Biochemist: How does a binder grip a site that mixes greasy side chains, exposed backbone and acidic groups? Our target is a DUF3223 domain-containing protein from Betaproteobacteria, and our binder a nanobody, numbered sequentially.

Target: MGRAISITLGAHLFKIKYDLIRFIREVVDRYQVGDYLNAEDTRFCMTLFESHSNYPDKLAPGVARIQLLIQEKGSRGFQIHKLDGTSGNISWTDCVNNRE

Starting binder: QVQLQESGGGLVQAGGSLRLSCAAAGRTASRLDMGWFRQAPGKEREFVGTMDWTGRRTYYADSVKGRFIISRDNAKNTVYLQMNSLKPEDTAVYYCAAFNLKRVAGEENLYWGQGTQVTVSS

Co-folded model of the target and the binder:
């Protein structure tokens, strides 16, 4: 069931879920595999990641950088690099769906 | 505009305990995630542990888990590191850090204290 949902992430307002998904895909498409996100896109993604179903533990103990990588299924996704030297992927689809 | 002041460092024998304190001052000090890093001679600064601003969540490096305990007193804007069962490899300068978990912990999003020396003799 599709419906209009106002979603605010930092300075961005999305009137429907598809607008948010489209914006996230535009962020992903700005980078080549292995690139680290610029500061502006990083700030956006950190706001988006607050909606992750395992937040705040998913980002703990803190995020140092965000990198675009290919996931095992061939899709492009985000890898977070953490303050303790570990890293892991983070699903932006989870973040979008968890807002419902 | 957060200032951090560590205290409690010193010399201790292996197997002993020490408690470090870090008092935070500034306009937003009570809403900061806080934690501890350490740097041994000739090594990179390494993560020890953090606690979120509510005091409900803690995260530890594997090397200290079960031996070190972070706690905080938000009325005093102070975070503590209780270090038990100390080993010579715990010898380092210990730095208090303050940050916001919601932001990337970069240059201007991390505040550091001056550090306090902990020396564990065998």
């Amino acid at each position: 069931m599709g419906r209009a949902i106002s979603i605010t992430l930092g300075a961005h307002l999305f009137k429907i879920k598809y607008d948010l998904i489209r914006f996230i895909r535009e962020v992903v498409d700005r980078y080549q595999v292995g690139d680290y996100l610029n500061a502006e896109d990083t700030r956006f993604c950190m706001t988006l990641f607050e909606s992750h179903s395992n937040y705040p533990d998913k980002l703990a103990p803190g995020v140092a950088r965000i990198q675009l990588l290919i996931q095992e299924k061939g899709s492009r996704g985000f890898q977070i690099h953490k303050l303790d030297g570990t890293s892991g992927n983070i699903s932006w689809t989870d973040c979008v769906n968890n807002r419902e | 505009q957060v200032q951090l002041q560590e205290s409690g460092g010193g010399l201790v024998q292996a197997g002993g305990s020490l408690r470090l304190s870090c008092a935070a001052a500034g306009r937003t000090a009570s809403r900061l995630d806080m934690g501890w890093f350490r740097q041994a001679p000739g090594k990179e600064r390494e993560f020890v542990g953090t606690m979120d601003w509510t005091g409900r969540r803690t995260y530890y490096a594997d090397s200290v888990k079960g031996r070190f305990i972070i706690s905080r007193d938000n009325a005093k804007n102070t975070v503590y590191l209780q270090m038990n069962s100390l080993k010579p490899e715990d010898t380092a300068v210990y730095y208090c850090a303050a940050f916001n978990l919601k932001r990337v912990a970069g240059e201007e999003n991390l505040y550091w204290g001056q550090g306090t020396q902990v020396t564990v003799s065998s």

Structural biologist: It must cover the grease without stranding polar groups. All structures and outcomes here are computed, not measured. Each design is compared with the template, the best binder so far.

Biochemist: Binder Tyr59 in CDR2 hydrogen-bonds to target Asp57, while Val104 in CDR3 rests against target Thr42, Met46, Val63 and Ala64. Do tyrosine 59 to phenylalanine and valine 104 to proline destabilize association?

Structural biologist: Yes, predicted association is less stable, with no reliable pose. The lost hydroxyl or the constrained loop could be responsible.

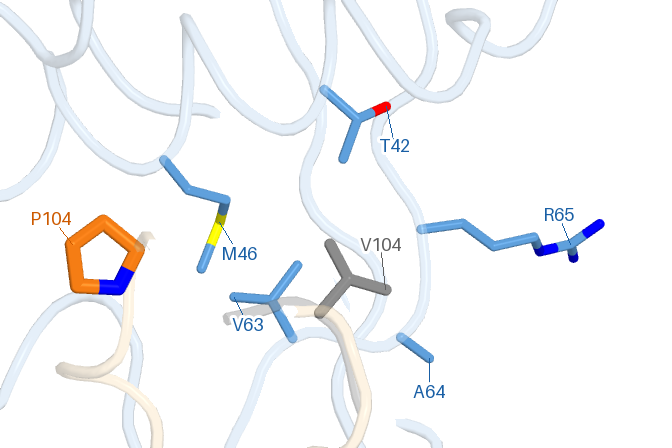
Valine 104 to proline, overlaid near target Thr42, Met46 and Val63, with old side chains gray, new ones orange and target residues blue. Only one of the repeated predictions is pictured each time, with dashes for its possible hydrogen bonds; a bond that most other predictions lack is treated as absent in the text.

Biochemist: Binder Leu101 grazes the target's Pro56–Gly62 stretch, and Arg103 brushes target Arg43. How does binding shift with leucine 101 to glutamate, arginine 103 to asparagine and valine 104 to serine?

Structural biologist: Sharply downward, the prediction says, and placement becomes uncertain. Polar replacements may suit this greasy surface poorly.

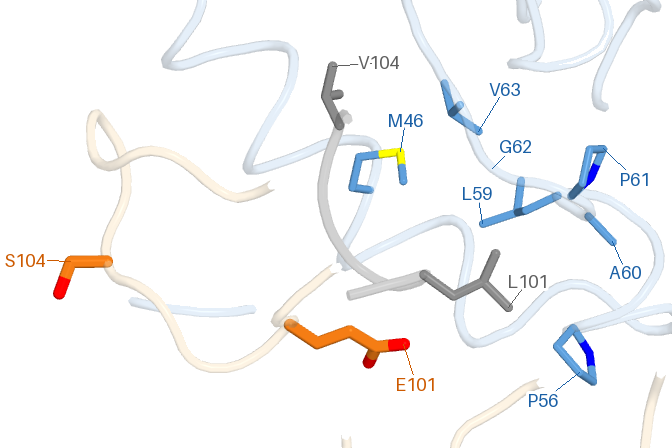
Leucine 101 to glutamate and valine 104 to serine, overlaid near target Met46 and Leu59.

Biochemist: Binder Arg57 in CDR2 forms a salt bridge with target Asp57. Would arginine 57 to asparagine, with leucine 101 to glutamate, be stickier?

Structural biologist: No, it is predicted less sticky, without a dependable pose. Both swaps make the binder more negative, plausibly unwelcome near an acid.

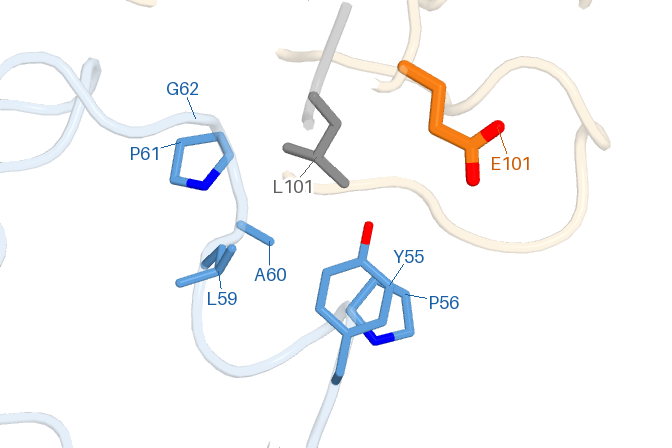
Leucine 101 to glutamate, overlaid near target Pro56 and Leu59.

Biochemist: In CDR3, Phe99 contacts target Leu83 and Lys102 lies against target Glu50. Do phenylalanine 99 to tyrosine and lysine 102 to serine disrupt association?

Structural biologist: No, predicted association improves, giving a new template. Tyr99 keeps target Leu83 and hydrogen-bonds to the backbone of target Pro61, while Ser102 hydrogen-bonds to target Glu50. Either hydroxyl may help.

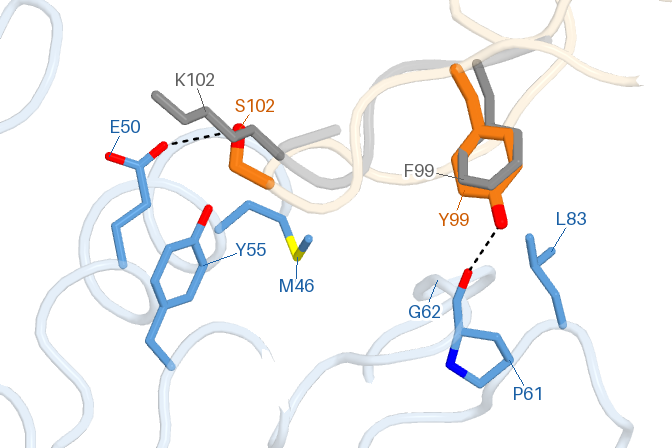
Lysine 102 to serine and phenylalanine 99 to tyrosine, with target Glu50, Pro61 and Leu83.

Biochemist: Binder Val104 now contacts target Thr42 and Ala64. Do arginine 57 to glutamine, serine 102 to leucine and valine 104 to leucine destabilize the complex?

Structural biologist: Yes, greatly, in the prediction, and no trustworthy pose emerges. Removing polar partners for both target Asp57 and Glu50 may explain it.

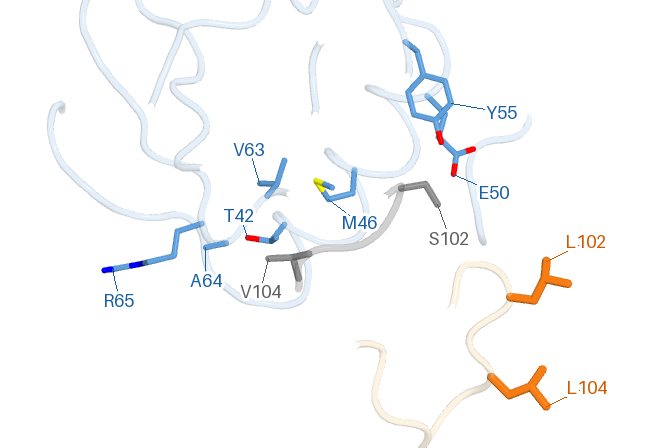
Valine 104 and serine 102 to leucine, overlaid near target Thr42 and Glu50.

Biochemist: Besides its salt bridge, binder Arg57 leans on target Pro56. How does arginine 57 to threonine alone shift binding?

Structural biologist: Predicted binding falls. Threonine hardly reaches target Asp57, and CDR3 loses some packing despite a new backbone hydrogen bond. Arginine's reach and charge probably matter.

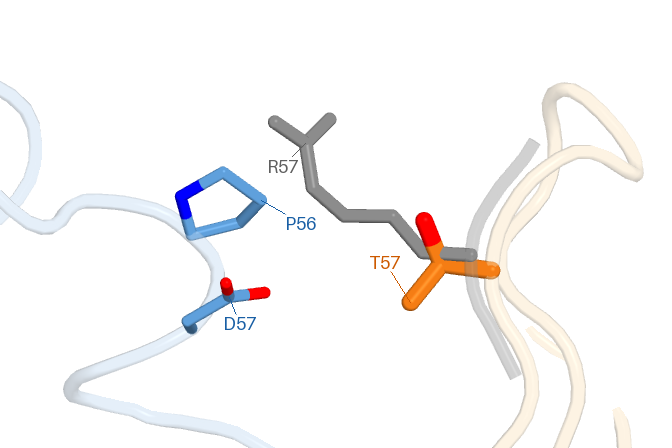
Arginine 57 to threonine, with target Pro56 and Asp57.

Biochemist: Leu110 in CDR3 has no lasting target contact. Is leucine 110 to methionine stickier?

Structural biologist: Yes, it is predicted stickier and joins the template. Methionine only brushes target Leu83, which hardly explains the gain.

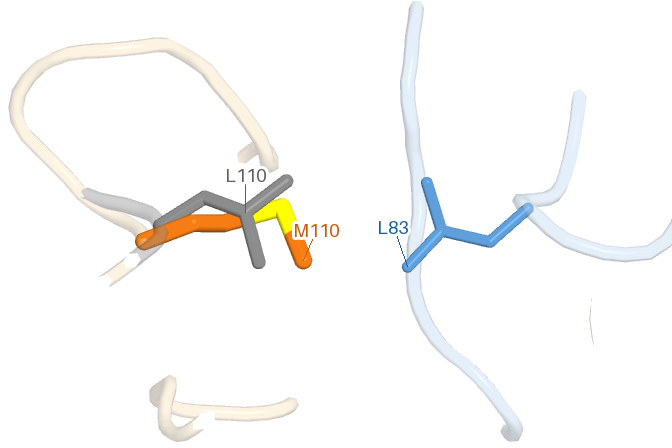
Leucine 110 to methionine, with target Leu83.

Biochemist: Binder Tyr99 links target Pro61 and Leu83. Does tyrosine 99 to lysine disrupt association?

Structural biologist: Yes, predicted association suffers badly, leaving the pose unsettled. A flexible, charged chain probably cannot replace a ring against leucine.

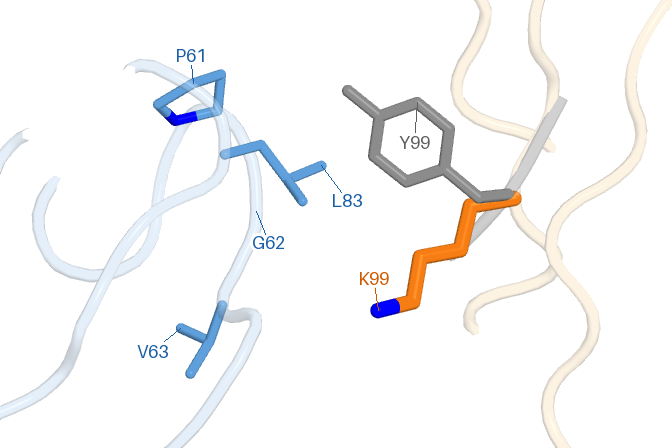
Tyrosine 99 to lysine, overlaid near target Pro61 and Leu83.

Biochemist: Asp33 in CDR1 makes no steady contact, while binder Tyr59 still bonds to target Asp57 and Val104 meets target Thr42 and Ala64. Do aspartate 33 to phenylalanine, tyrosine 59 to phenylalanine and valine 104 to proline lower stability?

Structural biologist: No, computed stability rises, and all three are kept. Both phenylalanines contact target Pro61, and Pro104 meets target Thr42 and Met46. Aromatic rings suit proline's nonpolar face. The latter two swaps lost earlier, so context seems important, though Phe33 is not the only difference.

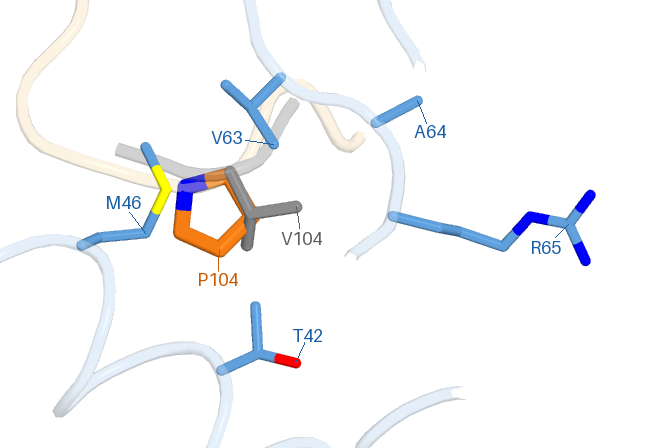
Valine 104 to proline, with target Thr42 and Met46.

Biochemist: Binder Leu101 now lies against target Pro56, Leu59 and Ala60. With Phe33 and Arg57 placed as described, how do phenylalanine 33 to valine, arginine 57 to asparagine and leucine 101 to isoleucine shift binding?

Structural biologist: Downward, by prediction. Val33 scarcely reaches target Pro61, while Ile101 trades target Pro56 for Tyr55. Asn57 hydrogen-bonds to target Asp57 and binder Arg56 takes over the salt bridge, but binder Asp52 approaches that acid too. Thinner packing or repulsion could be responsible.

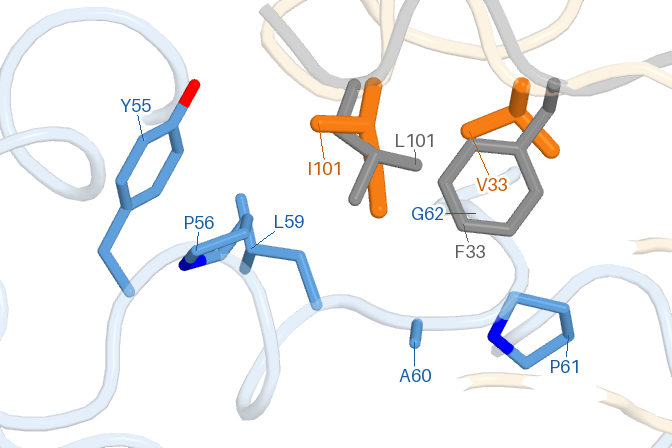
Leucine 101 to isoleucine and phenylalanine 33 to valine, with target Tyr55, Leu59 and Pro61.

Biochemist: Binder Tyr99 sits on target Leu83, and Pro104 on target Thr42 and Met46. Would tyrosine 99 to serine with proline 104 to glycine be stickier?

Structural biologist: No, far less sticky in the prediction, with no convincing pose. Both remove packing surface, and glycine may loosen the loop.

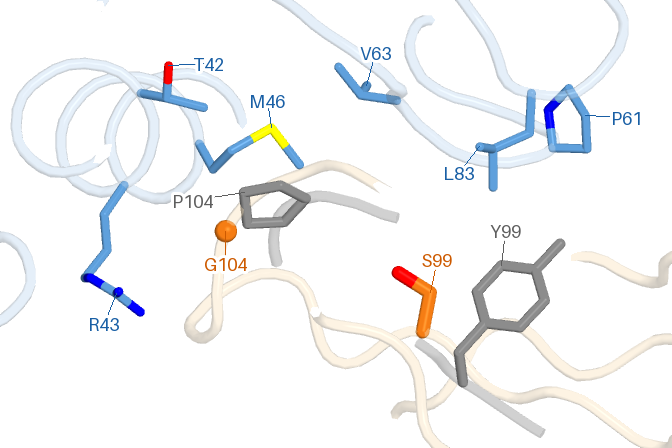
Proline 104 to glycine and tyrosine 99 to serine, overlaid near target Met46 and Leu83.

Biochemist: Neither Thr58 in CDR2 nor Asn100 in CDR3 steadily touches the target. Do threonine 58 to alanine and asparagine 100 to proline disrupt association?

Structural biologist: No, predicted association strengthens, and this becomes the template. Neither gains a contact; proline might stiffen CDR3, but that is conjecture.

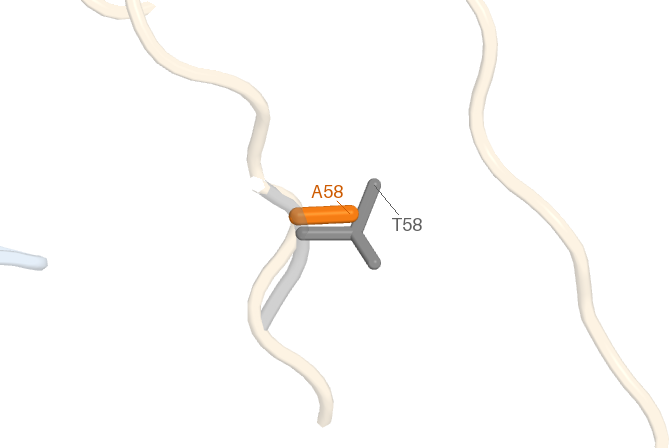
Threonine 58 to alanine, with no target residue close enough to draw.

Biochemist: Binder Ser102 rests against target Glu50. Does serine 102 to phenylalanine destabilize association?

Structural biologist: Yes, predicted stability drops steeply. The ring contacts target Met46 and Val63 instead, the pose moves, and framework Phe37 and Phe47 lose target Leu83. It seems too bulky.

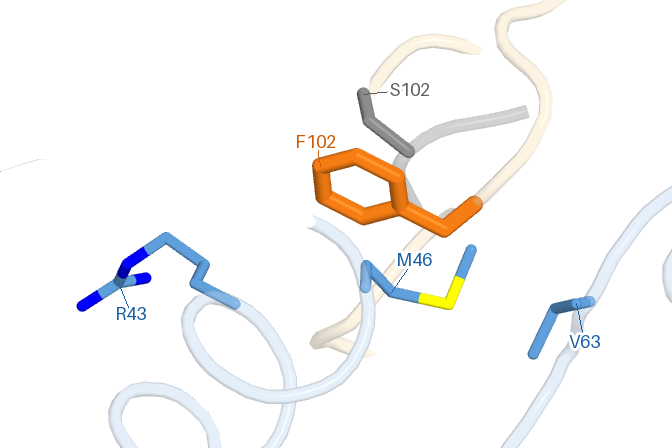
Serine 102 to phenylalanine, with the old binder overlaid on the new pose, near target Met46 and Val63.

Biochemist: Thr50 in CDR2 skims target Pro61. How does binding shift with threonine 50 to valine and, beside target Glu50, serine 102 to aspartate?

Structural biologist: Predicted binding falls sharply. Val50 still only skims, while Asp102 puts negative charge beside target Glu50, making repulsion the likely cause.

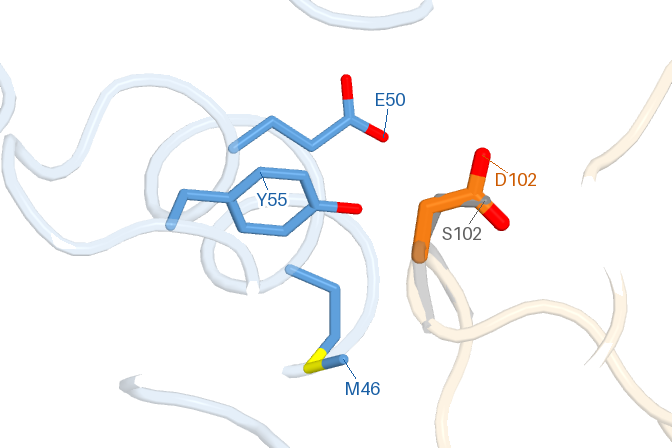
Serine 102 to aspartate, with target Met46, Glu50 and Tyr55.

Biochemist: Binder Phe59 covers target Ala60 and Pro61. Is phenylalanine 59 to asparagine, with serine 102 to arginine, stickier?

Structural biologist: No, it is predicted much less sticky. Asn59 loses target Ala60, and Arg102 touches target Glu50 without forming a salt bridge. Lost packing or added bulk may be responsible.

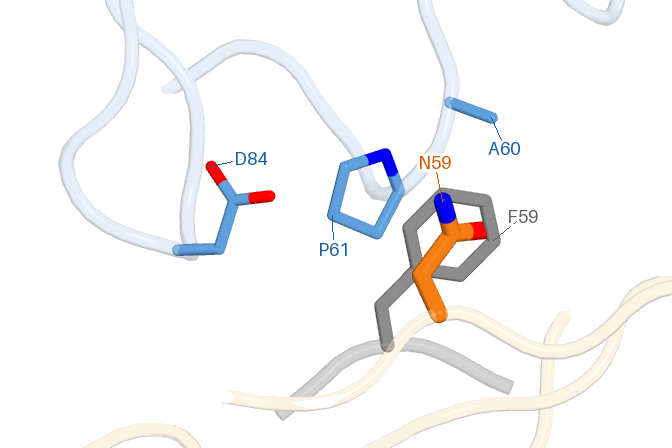
Phenylalanine 59 to asparagine, with target Ala60 and Pro61.

Biochemist: Ala105 in CDR3 contacts target Gly62 and Leu83 and pairs backbones with target Val63. Does alanine 105 to leucine, with phenylalanine 59 to isoleucine, disrupt association?

Structural biologist: Yes, severely, by prediction. Both positions keep their partners, but binder Phe33 loses target Pro61. Crowding is possible, though the contacts hardly explain so large a drop.

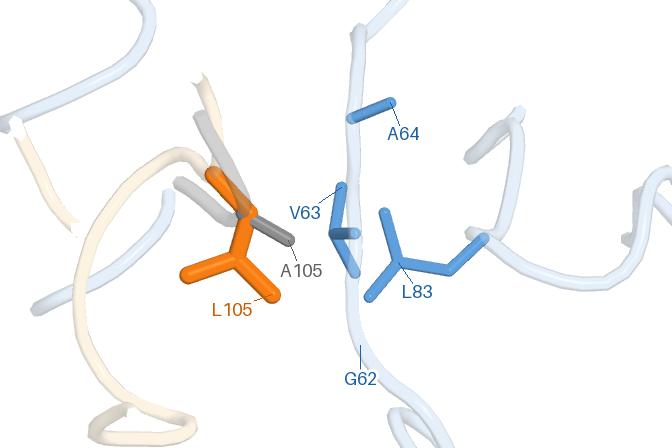
Alanine 105 to leucine, with target Gly62, Val63 and Leu83.

Biochemist: Binder Tyr99 and Ala105 both touch target Leu83, and Ser102 still meets target Glu50. Do tyrosine 99 to phenylalanine, serine 102 to asparagine and alanine 105 to glycine lower stability?

Structural biologist: Yes, computed stability is much lower. Asn102 hydrogen-bonds to target Glu50, but Phe99 loses the bond to target Pro61, Gly105 keeps only its backbone pairing, and binder Arg103 nears target Arg43. Those last three changes could each contribute.

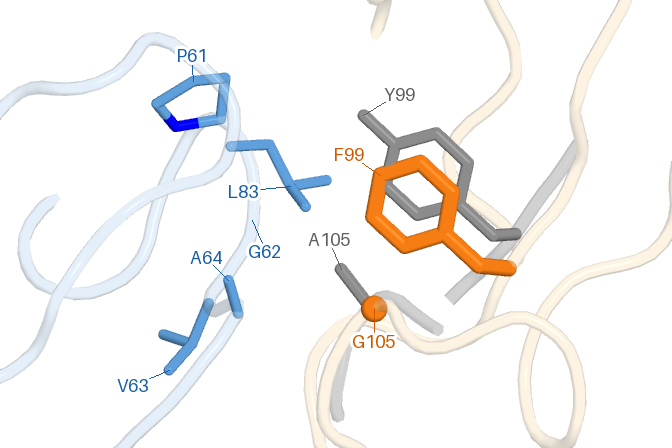
Alanine 105 to glycine and tyrosine 99 to phenylalanine, with target Pro61, Val63 and Leu83.

Biochemist: How does binding shift with phenylalanine 59 to tyrosine, over target Ala60 and Pro61, and serine 102 to proline, by target Glu50?

Structural biologist: Far downward, in the prediction. Tyr59 keeps the same partners. Pro102 adds target Met46, Tyr55 and Leu59, but binder Pro104 loses target Thr42 and Met46, suggesting a distorted loop.

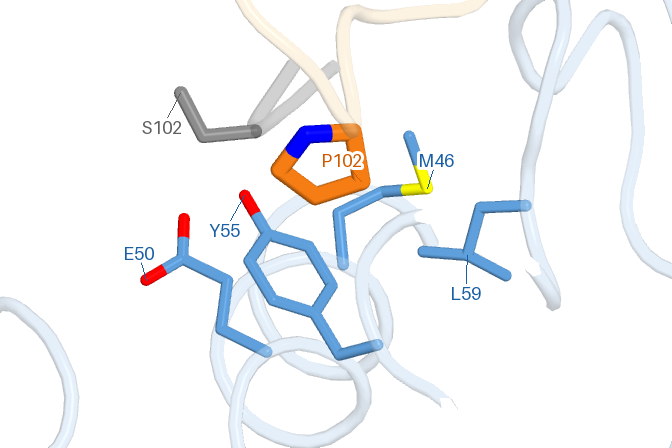
Serine 102 to proline, with target Met46, Glu50, Tyr55 and Leu59.

Biochemist: Which design is best overall?

Structural biologist: The template that gained Ala58 and Pro100, also carrying Phe33, Phe59, Tyr99, Ser102, Pro104 and Met110. Its modelled interface is confident, and its predicted binding far exceeds the starting binder's.

Final binder: QVQLQESGGGLVQAGGSLRLSCAAAGRTASRLFMGWFRQAPGKEREFVGTMDWTGRRAFYADSVKGRFIISRDNAKNTVYLQMNSLKPEDTAVYYCAAYPLSRPAGEENMYWGQGTQVTVSS

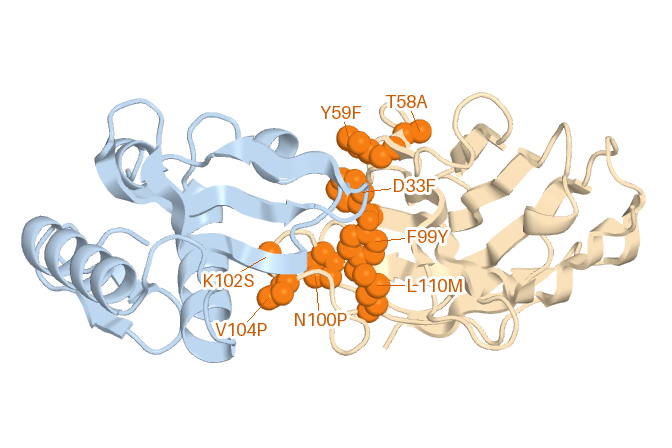
The final complex, with target pale blue, binder pale orange and changed side chains as orange spheres.

Biochemist: So what does this target want?

Structural biologist: The predictions favor aromatic rings at binder positions 33 and 59 over target Ala60 and Pro61, and Tyr99 bonding to that proline's backbone while joining framework Phe37 and Phe47 around target Leu83. They favor binder Arg57 opposite target Asp57, nonpolar Leu101 by target Leu59, small Ser102 beside target Glu50, Pro104 against target Thr42 and Met46 in this setting, and compact Ala105 pairing backbones with target Val63. They disfavor acids at binder positions 101 and 102, bulk at 102, shortening Arg57 and removing the ring at 99. Many swaps came in groups, so the evidence is firmest for binder positions 57, 99 and 102.